# Mutating a minibinder against a MobA-like NTP transferase domain

The target is the MobA-like NTP transferase domain-containing protein from Methylophaga thiooxydans.

Target sequence: MSVNTVAPIILAAGQSTRFGSDKLLYKFEHDRNYAPLLIHTIARWLAVFETINLVVSTENAELVSLINEGPYSSQVTLIEALHAKKGVSNSIKAGIKSNLGASAWLIGLADMPFVSENVLLQSKHALEQNASITAPFFNHKRGNPVGFSARYGDNLMSLKGDVGAKAIIQNDKQLIHKIASPDAAIFHDIDTVEDLRKSSVDAFS

Starting binder: MTPEERELYRSYSPYLRLYALMYMDKMGLSKEEFLEKLSGGEDVLEEVFADSQFAEVVEEFSPEEKEAFKEILKEALQ

Co-folded model of the target and the binder:
Amino acid sequence: MSVNTVAPIILAAGQSTRFGSDKLLYKFEHDRNYAPLLIHTIARWLAVFETINLVVSTENAELVSLINEGPYSSQVTLIEALHAKKGVSNSIKAGIKSNLGASAWLIGLADMPFVSENVLLQSKHALEQNASITAPFFNHKRGNPVGFSARYGDNLMSLKGDVGAKAIIQNDKQLIHKIASPDAAIFHDIDTVEDLRKSSVDAFS
Amino acid sequence: MTPEERELYRSYSPYLRLYALMYMDKMGLSKEEFLEKLSGGEDVLEEVFADSQFAEVVEEFSPEEKEAFKEILKEALQ
């Protein structure tokens, strides 16, 4: 029986605003734990994965210190993304490049601590069963995290600028293994209800 | 705002609460002070959600939609 390895990759390098950077360090109570937002996200993913990859900007010494001095330091692999300010594609490529041996990648965002454990678990299982692309859906709209089989490695390594994996997902949208999300916690970009009726394609859009 | 739209925005309540708490801490506001500011007619929603996934939708709200969204935000803070 072949065991497929799914590499979890959390992107934490894309925000250049002070509030965005402060956001990941903001401490609040969740799941009976008072901790920074980033730690809540990491804890959620570590409920499903034994280890995770965290992509950070080389300039964000505070996040690096938070991880190295925090409760999960032995379970988090820090990946430093050069040129992360030039777009999310550089963060994605850094995570993929450090995990080229994996059978698949599950790519999520550091500021989304409320994605359900079941969404993460079902994404992992689908990718272990050779799904080409996984994505969670709520009210017919696609959200995060998004999983990719390693067959997309060259396509992901060719990404440029601040355009994420939208073209890849749109080109193969019929291959998406859909995972039901119990709520809207999967959405990082929110449109009006009218936009939701039009399309389910806007998560990495 | 239709009942379906209200239910959709309620499903975001953990993020709504989080961003409101961040704003209150940044501005040094108690919950009571924030609720008073929210009722006072300023574009507080735009300030609260400016660096969030809700920024564009809040800018596009009609006055009726702003009032409905304020009620949803108040619920998230309870």
């Amino acid at each position: 029986m072949s065991v497929n390895t799914v590499a979890p990759i959390i992107l934490a390098a894309g925000q250049s605003t002070r509030f965005g950077s402060d956001k990941l360090l903001y401490k609040f109570e969740h799941d009976r734990n008072y901790a920074p937002l980033l730690i809540h996200t990491i804890a959620r993913w570590l409920a499903v994965f034994e280890t995770i990859n965290l992509v950070v900007s080389t300039e964000n010494a505070e996040l690096v210190s938070l991880i190295n001095e925090g409760p999960y330091s032995s379970q988090v692999t820090l990946i430093e993304a050069l040129h992360a300010k030039k777009g999310v594609s550089n963060s994605i490529k850094a995570g993929i490049k450090s995990n080229l041996g994996a059978s698949a990648w599950l790519i999520g965002l550091a500021d989304m601590p409320f994605v359900s454990e079941n969404v993460l678990l079902q994404s992992k299982h689908a990718l272990e069963q050779n799904a080409s692309i996984t994505a969670p859906f709520f009210n017919h709209k696609r959200g995060n995290p998004v999983g990719f089989s390693a067959r997309y490695g060259d396509n992901l390594m060719s990404l440029k600028g601040d355009v994420g994996a939208k073209a890849i997902i749109q080109n193969d949208k019929q291959l998406i293994h859909k995972i039901a999300s119990p709520d809207a916690a999967i959405f990082h970009d929110i449109d009006t209800v009218e936009d939701l009726r039009k399309s389910s394609v806007d998560a990495f859009s | 705002m239709t009942p379906e739209e209200r239910e959709l925005y309620r499903s975001y309540s953990p993020y709504l609460r989080l961003y409101a708490l961040m704003y209150m801490d940044k501005m040094g506001l108690s919950k009571e002070e924030f609720l008073e500011k929210l009722s006072g007619g300023e574009d507080v929603l735009e300030e609260v959600f400016a660096d969030s996934q809700f920024a564009e939708v809040v800018e596009e709200f009609s006055p009726e939609e702003k009032e409905a969204f304020k009620e949803i935000l108040k619920e998230a803070l309870q």

All structures and effects on binding described here are computed predictions, not laboratory measurements.

## Step 1

With the starting binder as the template, what do E5S and Y15A do?

They are expected to reduce affinity sharply, so neither is kept. In the binder's first helix, Y15 lies against target M112, F114 and A185 and hydrogen-bonds to the A185 backbone. Alanine reaches only F114. Position 5 hardly meets the target in either form, making the missing tyrosine the likelier cause.

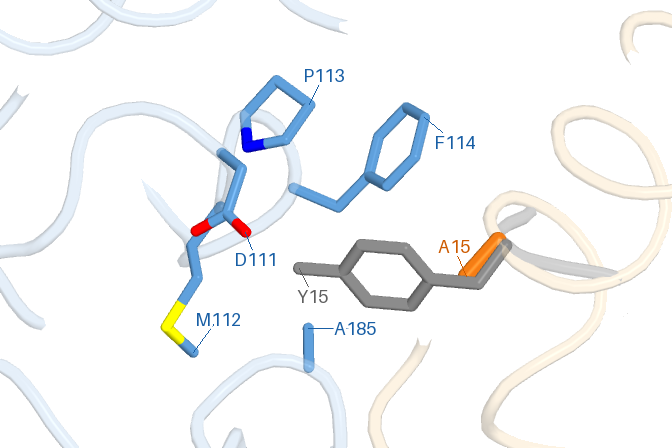
Y15A, with the old side chain in gray, the new in orange, and target residues including M112, F114 and A185 in blue. Each close-up shows one of several predicted models, with close polar atoms joined by dashes; the text counts only contacts that most of the models share.

## Step 2

What happens when Y15A comes with L18A and D51N?

A large reduction in affinity is expected, and the template stands. Besides the loss at position 15, shortening binder L18 removes its contact with target Y26. Loop residue N51 meets target K23, but the binder shifts and its D25 also leaves Y26. Two alanines probably cover this hydrophobic surface poorly.

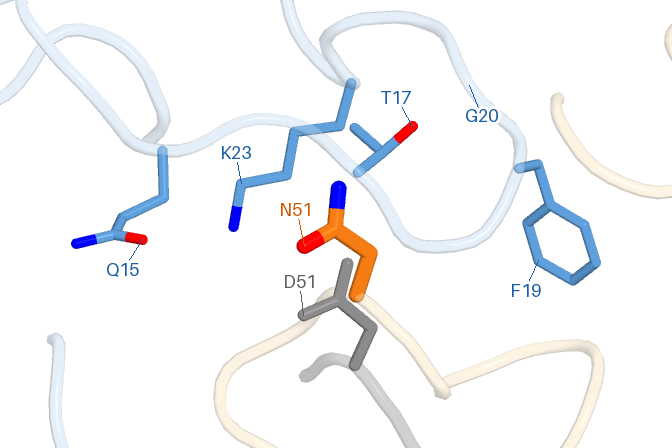
D51N near target T17, F19, G20 and K23.

## Step 3

How does the first helix respond to L8K, Y15L and L18Q?

These mutations are expected to reduce affinity greatly and are discarded. The binder cannot be placed reliably, so there are no new contacts to interpret. In the template, L8 touches target L196 and L18 sits among target aromatic rings, surroundings that plausibly disfavor charged or polar replacements.

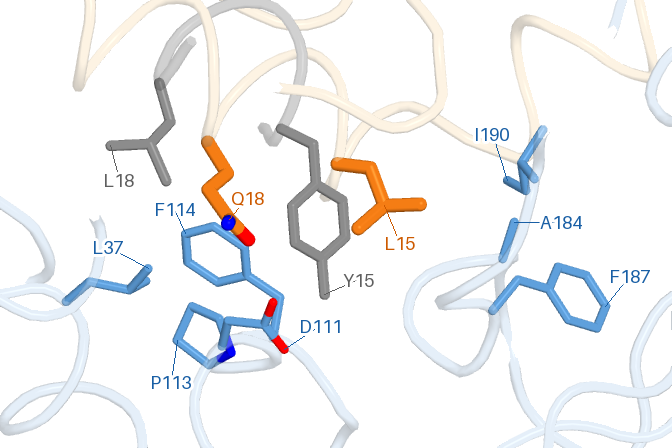
L18Q and Y15L, with target L37, P113, F114 and F187.

## Step 4

What follows from S11I, P14F and D51Y?

Expected affinity is about the same, leaving the template in place. Binder I11 extends beyond target F138 to N139, A184 and F187, while binder F14 adds target D183, A184 and A185. However, the pose moves, separating binder Y12 from target A184 and binder L18 from target Y26. The gains from larger hydrophobic side chains may be offset by these losses.

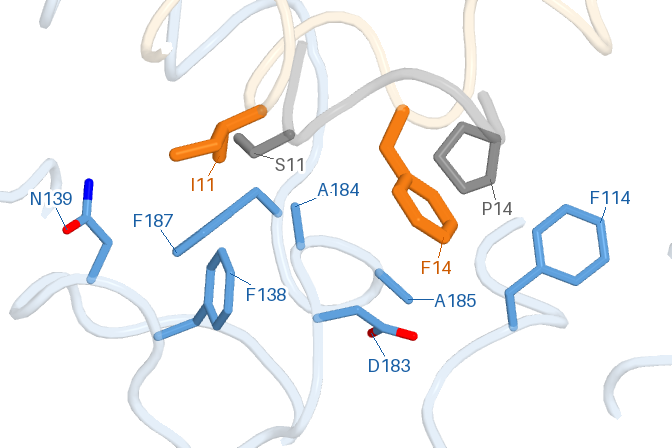
S11I and P14F near target F114, F138 and A184, with the old binder overlaid on the new pose.

## Step 5

Do D51S and Q53E in a binder loop, with E60S in the fourth helix, change anything?

Affinity is expected to hold steady, and none is adopted. Binder Q53 touches target H188 and I190 and shares a backbone hydrogen bond with I190. Glutamate stays against I190 without that bond, suggesting it is dispensable. Neither serine engages the target much.

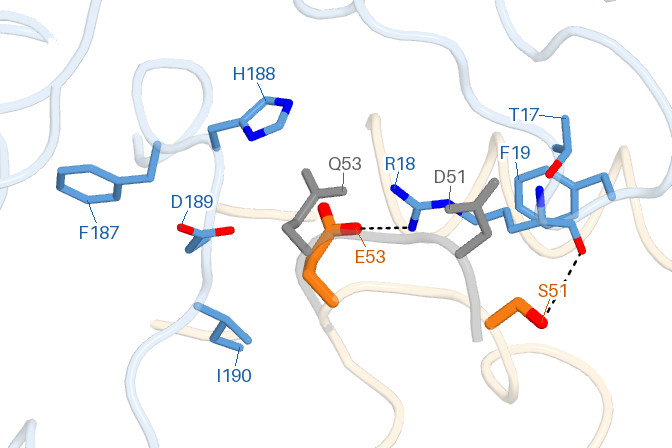
Q53E and D51S with target R18, H188 and I190.

## Step 6

What is the effect of S11T, Y15M and K26V?

The set is expected to reduce affinity and is dropped. Binder T11 adds target D183, and V26 finds target F19. M15 retains target F114 but gives up M112 and A185. Methionine is hydrophobic, yet lacks tyrosine's ring and hydroxyl, which may outweigh the additions.

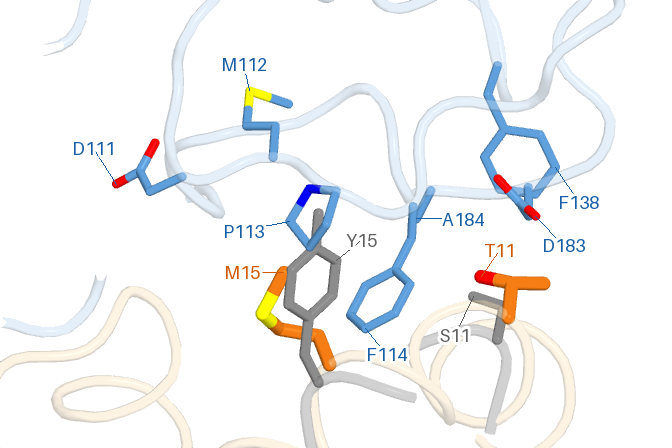
Y15M and S11T with target M112, F114, F138 and D183.

## Step 7

How does the binder fare with M22S and D51G?

Its expected affinity falls steeply, so the template is retained. M22, in the first helix, rests against target K23 and Y26, whereas serine touches target F19 and Y26. Losing the long nonpolar side chain is a plausible cause, although glycine could also loosen the binder's loop.

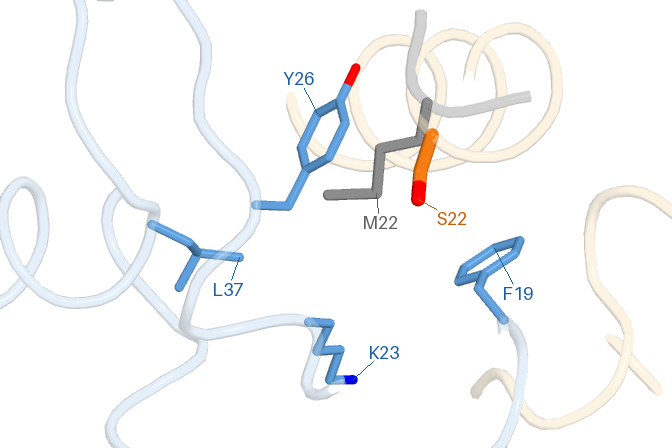
M22S among target F19, K23, Y26 and L37.

## Step 8

What comes of pairing Y19R with Q53N?

No appreciable change in affinity is expected, and the pair is not kept. Binder position 19 trades target K23 for F19. N53 stays against target H188 and I190, with a hydrogen bond to the H188 backbone replacing the one to I190. The shorter amide seems an adequate substitute.

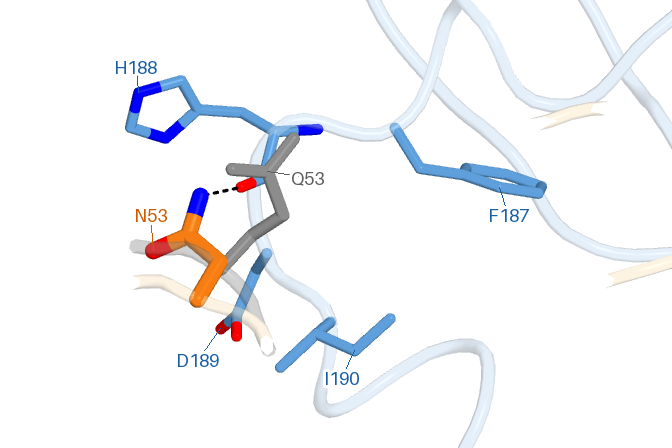
Q53N beside target H188 and I190.

## Step 9

Where do Y19D, D25W and Q53S lead?

Together they are expected to reduce affinity severely, and all are set aside. Binder D19 has no lasting partner, W25 abandons target Y26 for F19, and S53 only grazes target H188 and I190. With contacts eroding at each mutated position, no single mutation can be blamed.

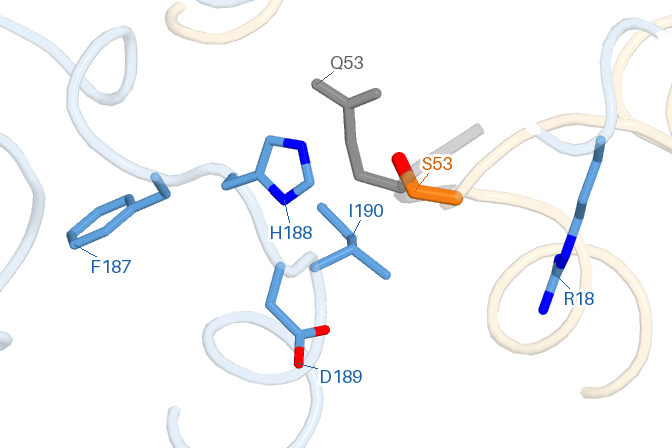
Q53S with target R18, H188 and I190.

## Step 10

What if the first helix receives E5Y, D25N and K26E?

Reduced affinity is expected, so the template stays. Binder Y5 gains hydrogen bonds to the target backbone at L196, R197 and K198, and E26 meets target F19. Meanwhile N25 touches target Y26 without aspartate's hydrogen bond, and binder Y12 leaves target I190. A charged carboxylate may be a better acceptor for Y26 than a neutral amide.

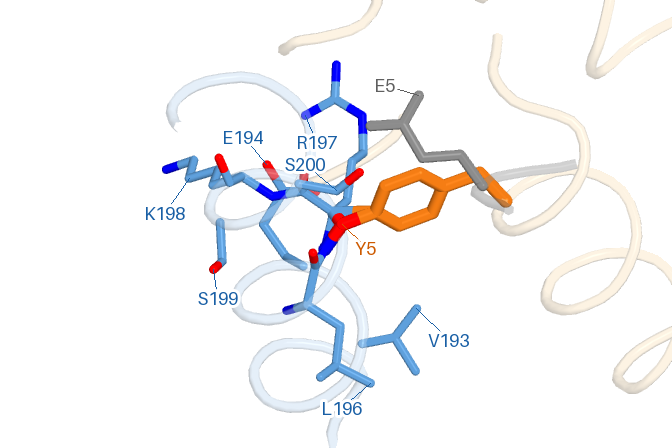
E5Y alongside target L196, R197 and K198.

## Step 11

How do L8F and E60S affect binding?

They are expected to enhance affinity, and this design becomes the template. Binder F8 keeps leucine's contact with target L196 and adds D191, while neighboring binder Y9 gains hydrogen bonds to the target backbone at D191 and V193. S60 settles against target T192, which glutamate only brushed.

The broader aromatic ring may fit this surface better. E60S was part of a neutral set in step 5, which points toward L8F, but neither mutation is tested alone.

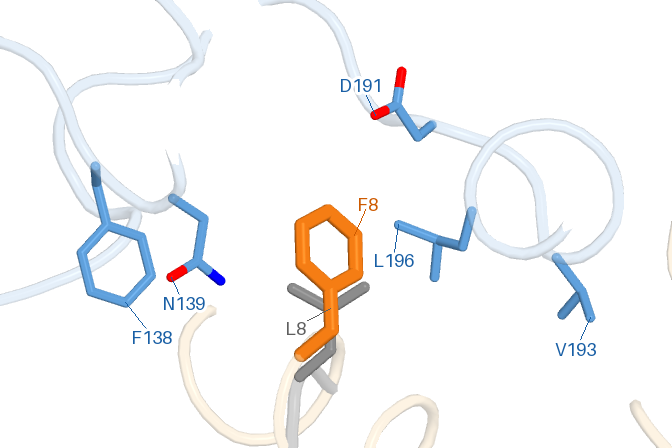
L8F with target F138, D191, V193 and L196.

## Step 12

On this template, what do Y15N, D25P and V48M do?

They are expected to reduce affinity and are not carried forward. In a shifted pose, binder N15 leaves target M112, F114 and A185 for A184 and T192. P25 loses the hydrogen bond to target Y26, and M48 loses a backbone hydrogen bond to target R18. Proline may also distort the first helix.

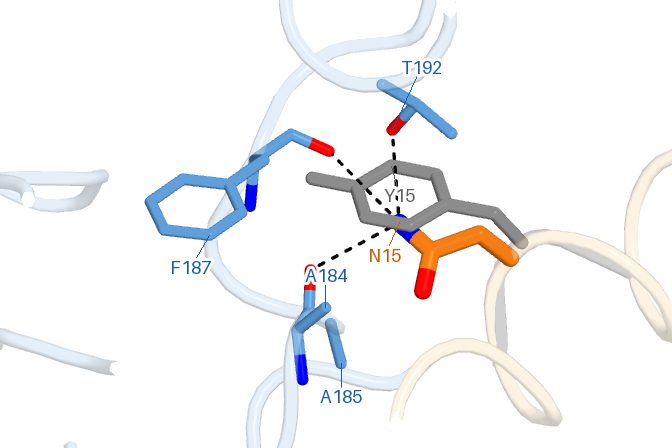
Y15N near target A184, A185 and T192, with the old binder overlaid on the new pose.

## Step 13

What results from Y15H, D25S and F61L?

Expected affinity declines, and the template is unchanged. As the binder shifts, H15 keeps target A185 and hydrogen-bonds to the F187 backbone, but loses M112 and F114. S25 bonds to the backbone of target K27 instead of to Y26, and loop residue L61 lets go of target V193. Histidine's smaller, more polar ring may be a poor stand-in for tyrosine, though the other losses could contribute.

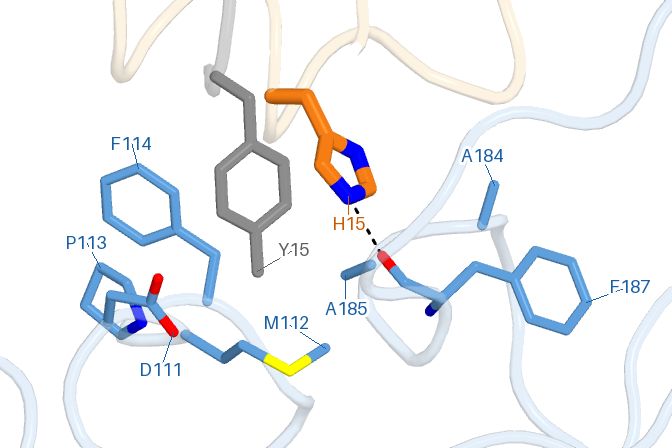
Y15H with target M112, F114, A185 and F187.

## Step 14

How do Y12W, M22R and A50L compare with the template?

They are expected to reduce affinity substantially and are rejected. Binder W12 keeps target A184 and F187 but loses I190. R22 stays by target Y26 while exchanging R18 and K23 for F19, and L50 gives up a backbone hydrogen bond to target R18. Arginine may be unwelcome between these positively charged target residues, whose nonpolar stems can accommodate methionine.

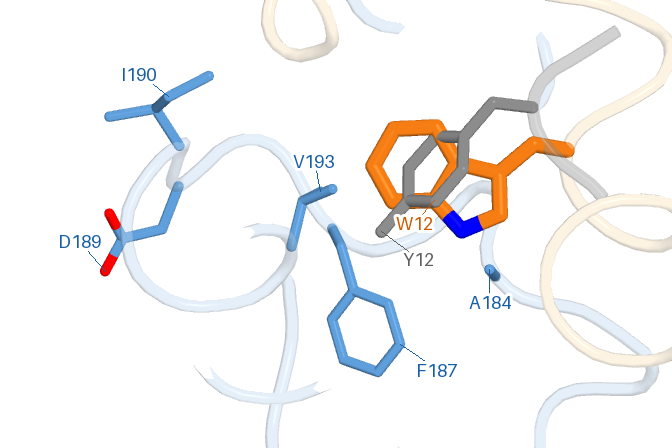
Y12W near target A184, F187 and I190.

## Step 15

What about S11Y together with M22V?

A large drop in affinity is expected, so both are left out. Binder Y11 reaches target F138 and A184, but V22 retains only target Y26, losing R18 and K23, and the pose changes. Valine is nonpolar but short and less suited to helices, so position 22 may need reach as well as hydrophobicity. The bulky Y11 could also displace the binder.

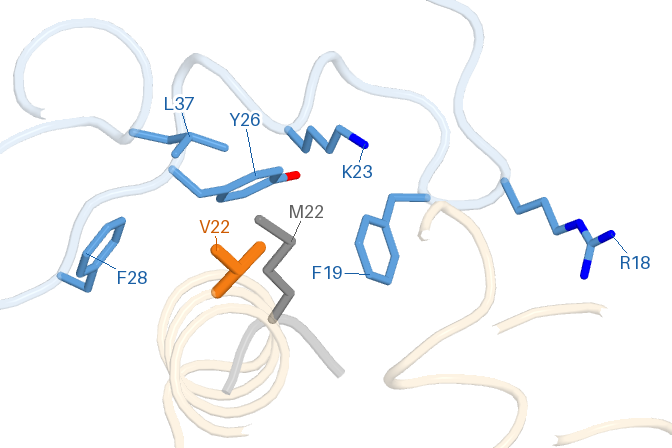
M22V with target R18, K23 and Y26.

## Step 16

What difference do Y12L and D51S make?

Expected affinity is essentially unchanged, and the template remains. Binder L12 keeps target A184 but loses F187 and I190. Binder F8 now reaches I190, S11 hydrogen-bonds to the backbone of target A184, and S51 meets target F19. These contacts may compensate for the missing ring.

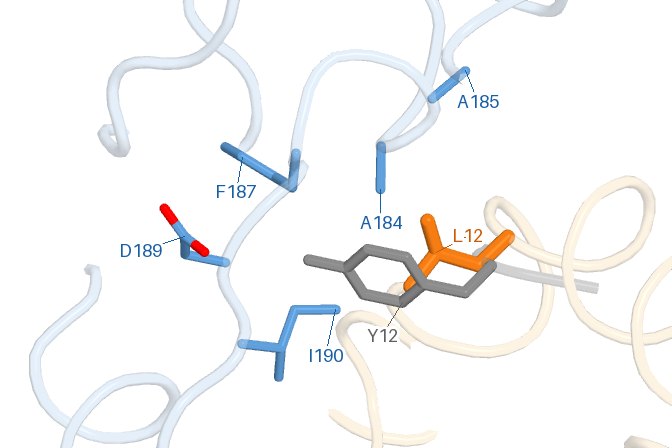
Y12L beside target A184, F187 and I190.

## Step 17

How does the template respond to P14G, E47Q and Q53K?

The combination is expected to enhance affinity and becomes the template. Contacts at the mutated sites do not explain why: G14 only skims target F114, Q47 in the third helix remains marginal at target F19, and K53 keeps target H188 while losing I190.

Elsewhere, binder F8 gains target V193, and binder S11 engages target D183 and the A184 backbone, although F8 and Y9 lose their hold on target D191. Removing proline might let the first helix settle differently, and the added net positive charge might suit nearby acidic target residues.

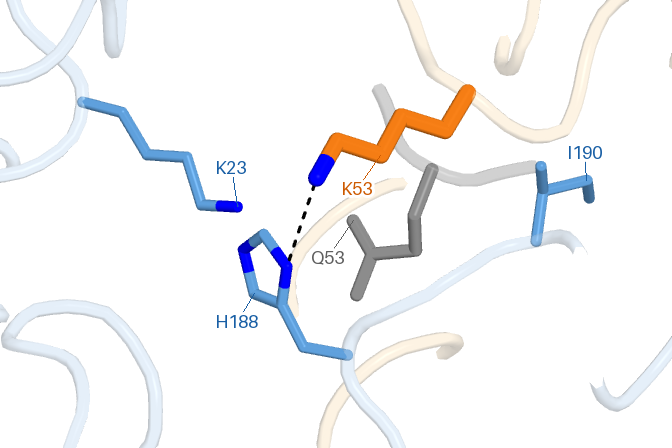
Q53K with target K23, H188 and I190.

## What this target wants from a binder

The best design comes from step 17 and carries L8F, P14G, E47Q, Q53K and E60S. Together these are expected to enhance affinity greatly over the starting binder, and the interface is predicted with confidence.

Final binder: MTPEEREFYRSYSGYLRLYALMYMDKMGLSKEEFLEKLSGGEDVLEQVFADSKFAEVVESFSPEEKEAFKEILKEALQ

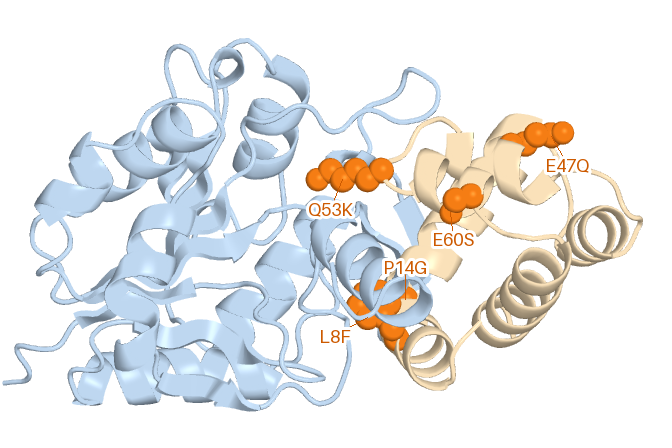
The final complex, with the target in pale blue, the binder in pale orange and side chains that differ from the start as orange spheres.

The predictions favor an interface carried mainly by the binder's first helix. Tyrosine at position 15 covers target M112, F114 and A185 and bonds to the A185 backbone. Methionine at 22 offers a long, uncharged side chain to target R18, K23 and Y26. Aspartate at 25 hydrogen-bonds to target Y26. Every set replacing one of these lowers predicted affinity, although no mutation is tested alone.

The favored design also has phenylalanine at 8, against target F187, V193 and L196, and leucine at 18, against target Y26, F28 and L37. From the fourth helix, nonpolar F54 and V57 cover target I190 and V193, while the small, polar S60 bonds to target R197. Binder positions 12, 14, 51 and 53 each tolerate some substitution.

The predictions argue against shrinking binder Y15 or L18, shortening or charging M22, and giving up the hydrogen bond from D25. New contacts elsewhere do not make up for those losses in any design tried here.